Student: What are we starting from?

Tutor: An antibody Fv against a DUF3263 domain-containing protein from Microbacterium. All structures and binding changes here are computed predictions, not measurements.

Student: Here is the target: MPAPTVQQLLDFEAAHADGLGDIEGEIRRMLGIPPARYFQLLMRAAATMEGQAHDAITAHRILRQIATSRATAAPSPGRAGPRGARS

And the starting design: VH: QVQLVQSGGEVKKPGASVKVSCKASGYFLLKLVISWVRQAPGQGLEWMGWIRLLDGKTKYAQKVQGRVSMTIDTHTSTANMELRSLRSDDTAVYYCAKSWRSLAATRPGGVLDVWGQGTTVTVSS VL: DVVMTQSPLSLPVTLGQPASISCRSSQSLVNSKGNNLLSWFQQRPGQSPRRLIYKASHRYSGVPDRFSGSGSGTDFTLKISRVEAEDVGVYYCMQPLQEPLTFGGGTKVEIK

How does it sit?

Tutor: Numbering is sequential along each chain; HC and LC mark the antibody's heavy and light chains, and unprefixed residues are the target's. In CDR-H3, HC Trp100 rests against Ile23, Glu24 and Phe39, while HC Lys98 forms a salt bridge with Glu24. CDR-H1 also reaches Phe39, and the LC covers the loop from Asp18 to Asp22.

Student: Before I order HC Leu30Phe with HC Gly110Phe, does the pair hurt binding?

Tutor: No, it's predicted to be essentially neutral. HC Phe30 only grazes Met43 and Ser69, and HC Phe110 grazes Leu20. The rings add little to these already marginal contacts.

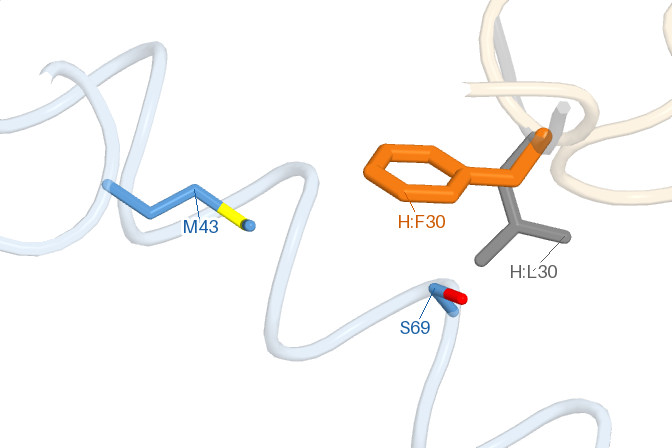
HC Leu30Phe near Met43 and Ser69, with the old side chain gray, the new one orange and target residues blue. The close-ups each come from a single predicted structure, whose polar contacts are dashed; the text counts only contacts that most of the models share.

Student: Can HC Gly109Tyr be regarded as beneficial?

Tutor: No, it's predicted to be inconsequential. The glycine brushes Leu20, and the tyrosine finds no lasting partner.

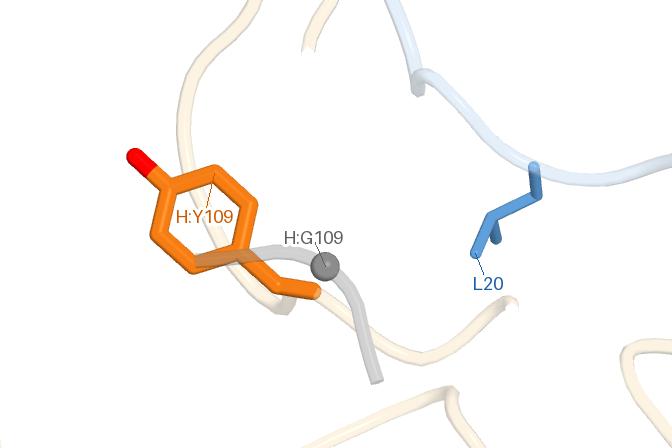
HC Gly109Tyr with Leu20.

Student: Would HC Leu54Gln with LC Tyr60Leu leave binding unaffected?

Tutor: No, predicted binding drops. In CDR-H2, leucine packs against Thr68 and Ser69, which glutamine merely skims. LC Leu60 still meets Asp22. The pose shifts too, and neither mutation can be blamed alone.

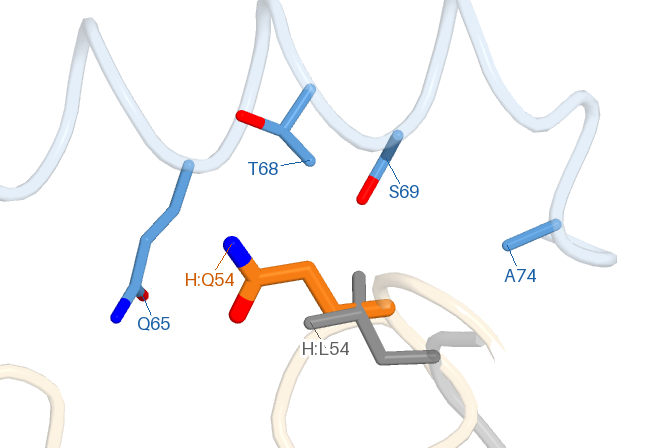
HC Leu54Gln with Gln65, Thr68, Ser69 and Ala74.

Student: Does HC Phe28Ser with LC Tyr60Ala weaken or strengthen binding?

Tutor: It weakens predicted binding. The mutant removes the rings lying against Phe39 and Asp22, respectively. Lost packing is a plausible cause, but its placement is too uncertain to tell.

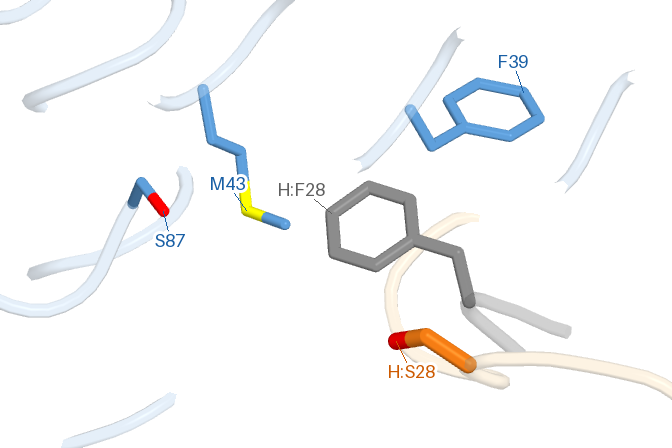
HC Phe28Ser laid onto the earlier design's pose, with Phe39, Met43 and Ser87.

Student: Would you keep or drop HC Arg101Lys with HC Ser102Lys?

Tutor: Drop it; predicted binding suffers badly. The arginine hydrogen-bonds to Gln65, and the serine to Ala17's backbone. Lysines may fit those spots poorly, though no reliable pose emerges to check.

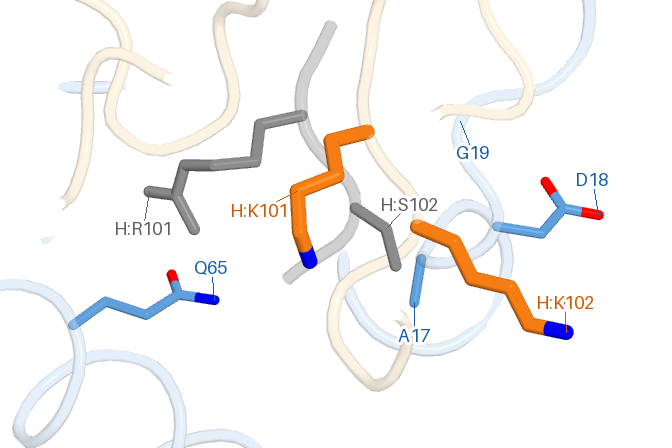
HC Arg101Lys and HC Ser102Lys with Ala17, Asp18, Gly19 and Gln65.

Student: Should I expect HC Lys31Gln with HC Ala104Ile to boost binding?

Tutor: Yes, a boost is predicted, making this the best design so far. HC Gln31 trades the Glu13 salt bridge for a hydrogen bond and packs against Tyr38 as well as Phe39. In CDR-H3, where alanine hardly reaches Ala17 and Arg61, HC Ile104 nestles among those and Glu13, Ala14 and Thr58. Fuller packing probably helps, but either mutation could be responsible.

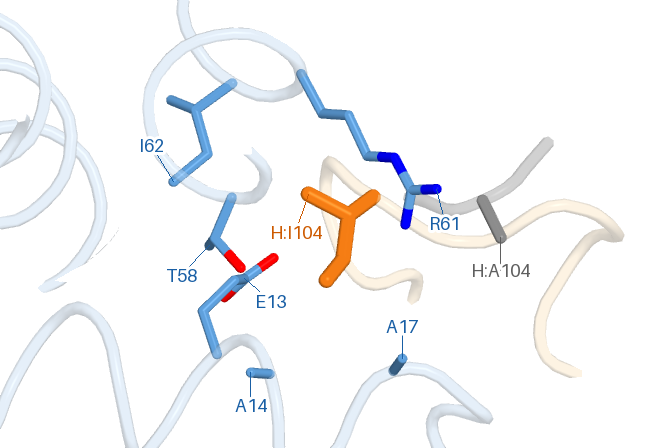
HC Ala104Ile with Glu13, Ala14, Ala17, Thr58, Arg61 and Ile62.

Student: Building on that, would HC Gln31Phe with HC Lys98Asn hurt?

Tutor: Yes, predicted binding suffers severely. HC Phe31 keeps Phe39 but loses Glu13 and Tyr38. Short, neutral HC Asn98 cannot replace the salt bridge to Glu24. Both losses may matter.

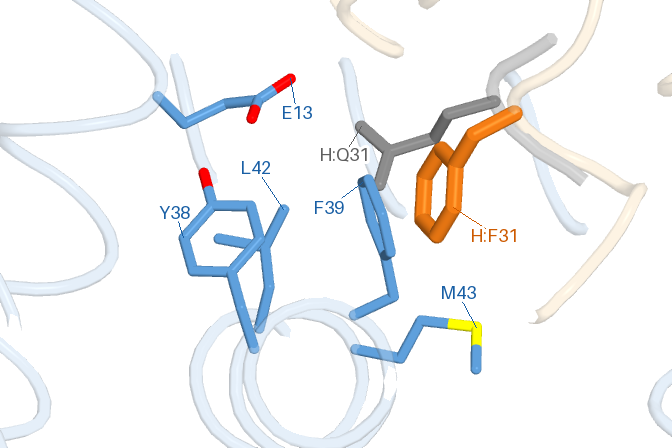
HC Gln31Phe with Glu13, Tyr38, Phe39, Leu42 and Met43.

Student: Is HC Leu54Phe with LC Tyr54Leu beneficial?

Tutor: No, it's predicted to be detrimental. HC Phe54 gives up packing against Gln65 and a backbone hydrogen bond to Ser69. In the framework, LC Leu54 retains Leu20 but loses Gly21, perhaps because a flat ring covers that loop better.

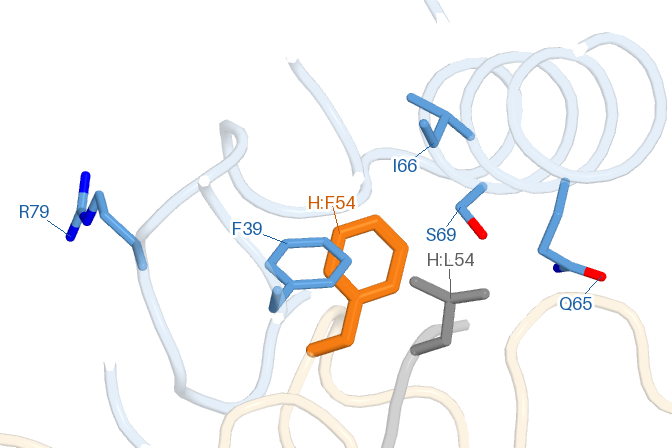
HC Leu54Phe with Phe39, Gln65, Ile66, Ser69 and Arg79.

Student: Is it true that HC Leu103Phe with HC Ala105Ser leaves binding unaffected?

Tutor: Yes, essentially, in the prediction. HC Phe103 preserves the backbone hydrogen bond to Glu13 and the packing against Phe39 and Ile62, adding Leu42. HC Ser105 hydrogen-bonds to Ala17's backbone. Extra contacts don't guarantee improvement, and neither mutation carries forward.

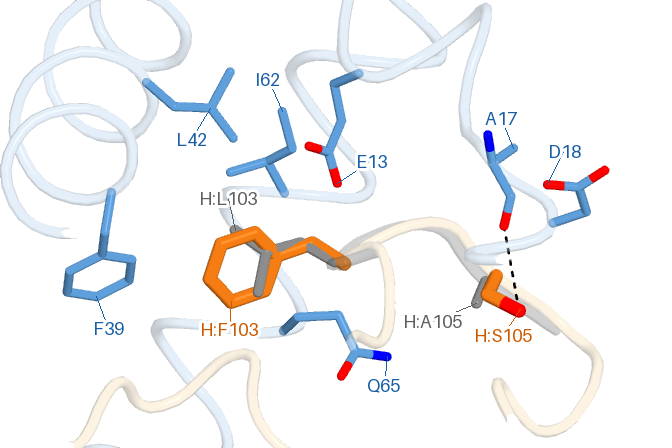
HC Leu103Phe and HC Ala105Ser with Glu13, Ala17, Asp18, Phe39, Leu42, Ile62 and Gln65.

Student: Does HC Ile104Val weaken or strengthen binding?

Tutor: Neither; predicted binding is steady. Valine loses Ala14 but keeps isoleucine's other partners, so a smaller branched side chain seems sufficient. Isoleucine stays.

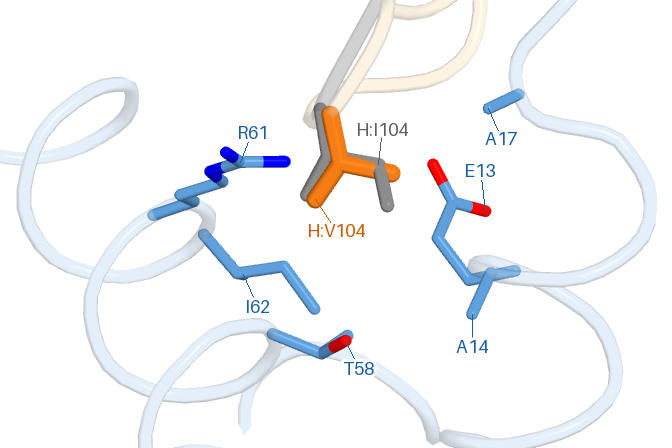
HC Ile104Val with Glu13, Ala14, Ala17, Thr58, Arg61 and Ile62.

Student: Keep or drop HC Leu54Gly?

Tutor: Either way; predicted binding hardly moves, so leucine remains. Glycine gives up packing against Phe39, Gln65 and Ser69, but the pose adjusts: HC Phe28 meets Phe39 and HC Arg101 hydrogen-bonds to Gln65, possibly compensating.

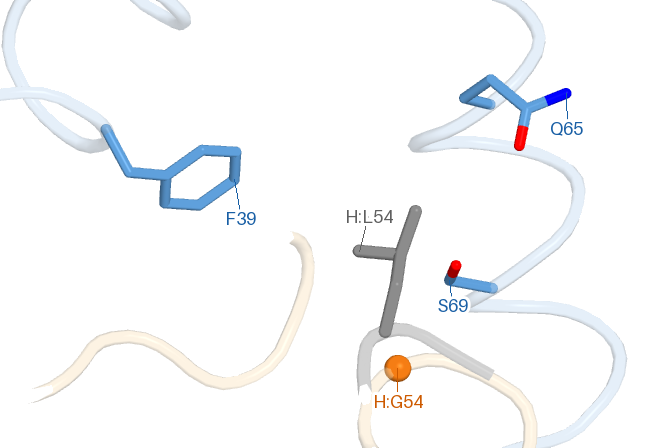
HC Leu54Gly with Phe39, Gln65 and Ser69.

Student: Should I expect a boost from HC Leu29Thr with HC Asp55Asn?

Tutor: Yes, a large one is predicted, and this mutant becomes the best design so far. HC Leu29 touches Glu24, Pro35 and Ala36; threonine touches Ala36 and Phe39. HC Asn55 sheds aspartate's charge and its Ser69 contact. As the pose shifts, HC Tyr27 regains a hydrogen bond to Glu24 and packing against Pro35. CDR-H1 may be better seated, though I can't separate the mutations.

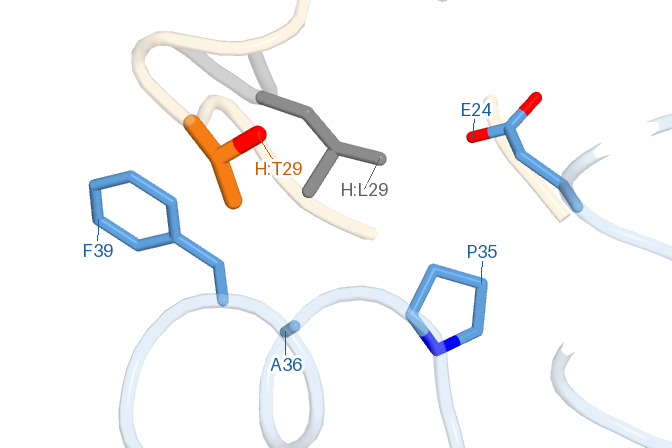
HC Leu29Thr with Glu24, Pro35, Ala36 and Phe39.

Student: Before LC Tyr60Phe goes on the order sheet, does it hurt?

Tutor: No, it's predicted to be about neutral. This CDR-L2 ring keeps Asp22 and adds Gly21, suggesting the hydroxyl is dispensable. Tyrosine stays.

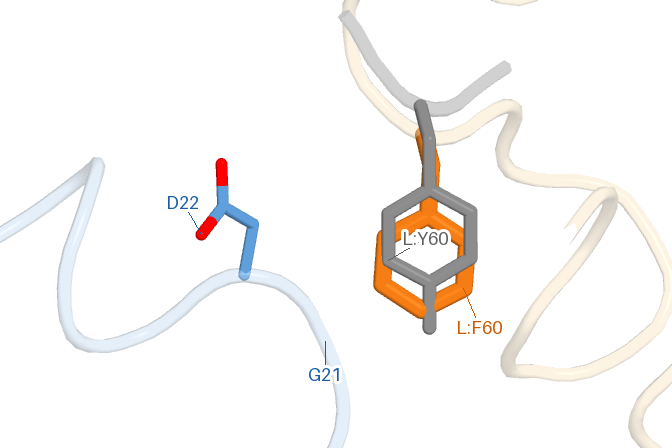
LC Tyr60Phe with Gly21 and Asp22.

Student: Can HC Gln31Met be considered beneficial?

Tutor: Yes, predicted binding improves, giving a new best design so far. Glutamine hydrogen-bonds to Glu13 and touches Phe39; methionine forgoes the bond and packs against both Tyr38 and Phe39. HC Trp100 also gains Tyr38. A flexible, nonpolar side chain appears to suit this aromatic patch.

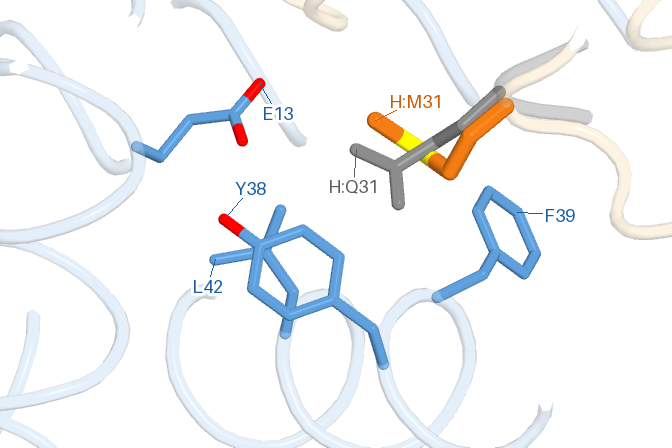
HC Gln31Met with Glu13, Tyr38, Phe39 and Leu42.

Student: Would HC Tyr27Leu with LC Tyr54Arg leave binding unchanged?

Tutor: No, predicted binding falls sharply. HC Leu27 loses tyrosine's hydrogen bond to Glu24 and its packing against Glu24, Pro35 and Ala36. LC Arg54 keeps Gly21 but loses the greasy Leu20. Either could account for the fall.

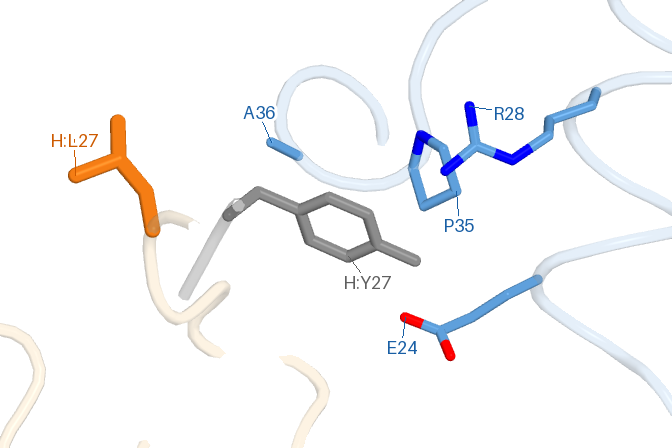
HC Tyr27Leu with Glu24, Arg28, Pro35 and Ala36.

Student: Does HC Ile104Tyr weaken or strengthen binding?

Tutor: It greatly weakens predicted binding. Tyrosine keeps Ala17 and Arg61 but swaps Glu13 for Asp18. Its ring is probably too bulky for a spot that accepts isoleucine and valine.

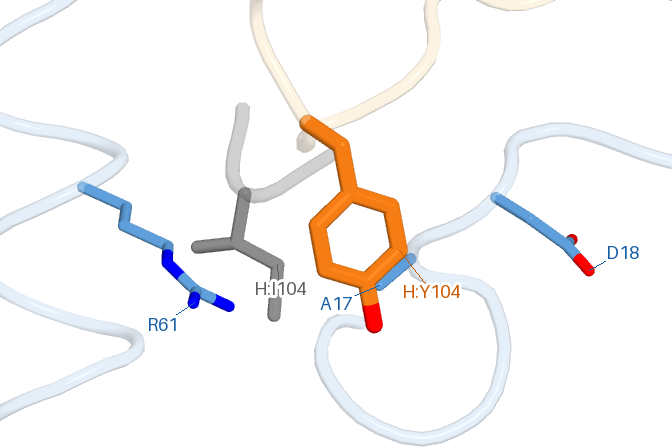
HC Ile104Tyr with Ala17, Asp18 and Arg61, the old binder laid onto the new pose.

Student: Which design is best overall?

Tutor: The one carrying HC Leu29Thr, HC Lys31Met, HC Asp55Asn and HC Ala104Ile. It is predicted to bind far better than the start, with a confidently modelled interface.

Its sequence is: VH: QVQLVQSGGEVKKPGASVKVSCKASGYFTLMLVISWVRQAPGQGLEWMGWIRLLNGKTKYAQKVQGRVSMTIDTHTSTANMELRSLRSDDTAVYYCAKSWRSLIATRPGGVLDVWGQGTTVTVSS VL: DVVMTQSPLSLPVTLGQPASISCRSSQSLVNSKGNNLLSWFQQRPGQSPRRLIYKASHRYSGVPDRFSGSGSGTDFTLKISRVEAEDVGVYYCMQPLQEPLTFGGGTKVEIK

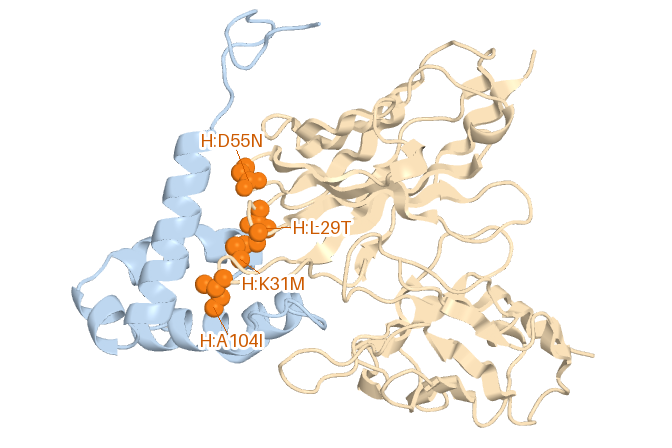
The final complex, with the target pale blue, the binder pale orange and side chains that differ from the start as orange spheres.

Student: So what does this target want from a binder?

Tutor: The predictions favor nonpolar packing around Tyr38 and Phe39, supplied by HC Met31, HC Trp100 and HC Leu103, with a compact, branched side chain at HC 104 against Glu13, Ala17 and Arg61. They favor HC Thr29 and HC Asn55 as a pair.

The best model also gives the acidic residues polar partners: HC Tyr27 and HC Lys98 for Glu24, HC Ser102 and the HC Leu103 backbone for Glu13, and LC Lys55 for Asp18. LC Tyr54 covers Leu20 and Gly21.

The predictions argue against tyrosine at HC 104 and, on evidence from paired mutations only, against removing Glu24's partners, replacing LC Tyr54's ring or putting lysines at HC 101 and 102. Added bulk at the fringe brings no predicted gain.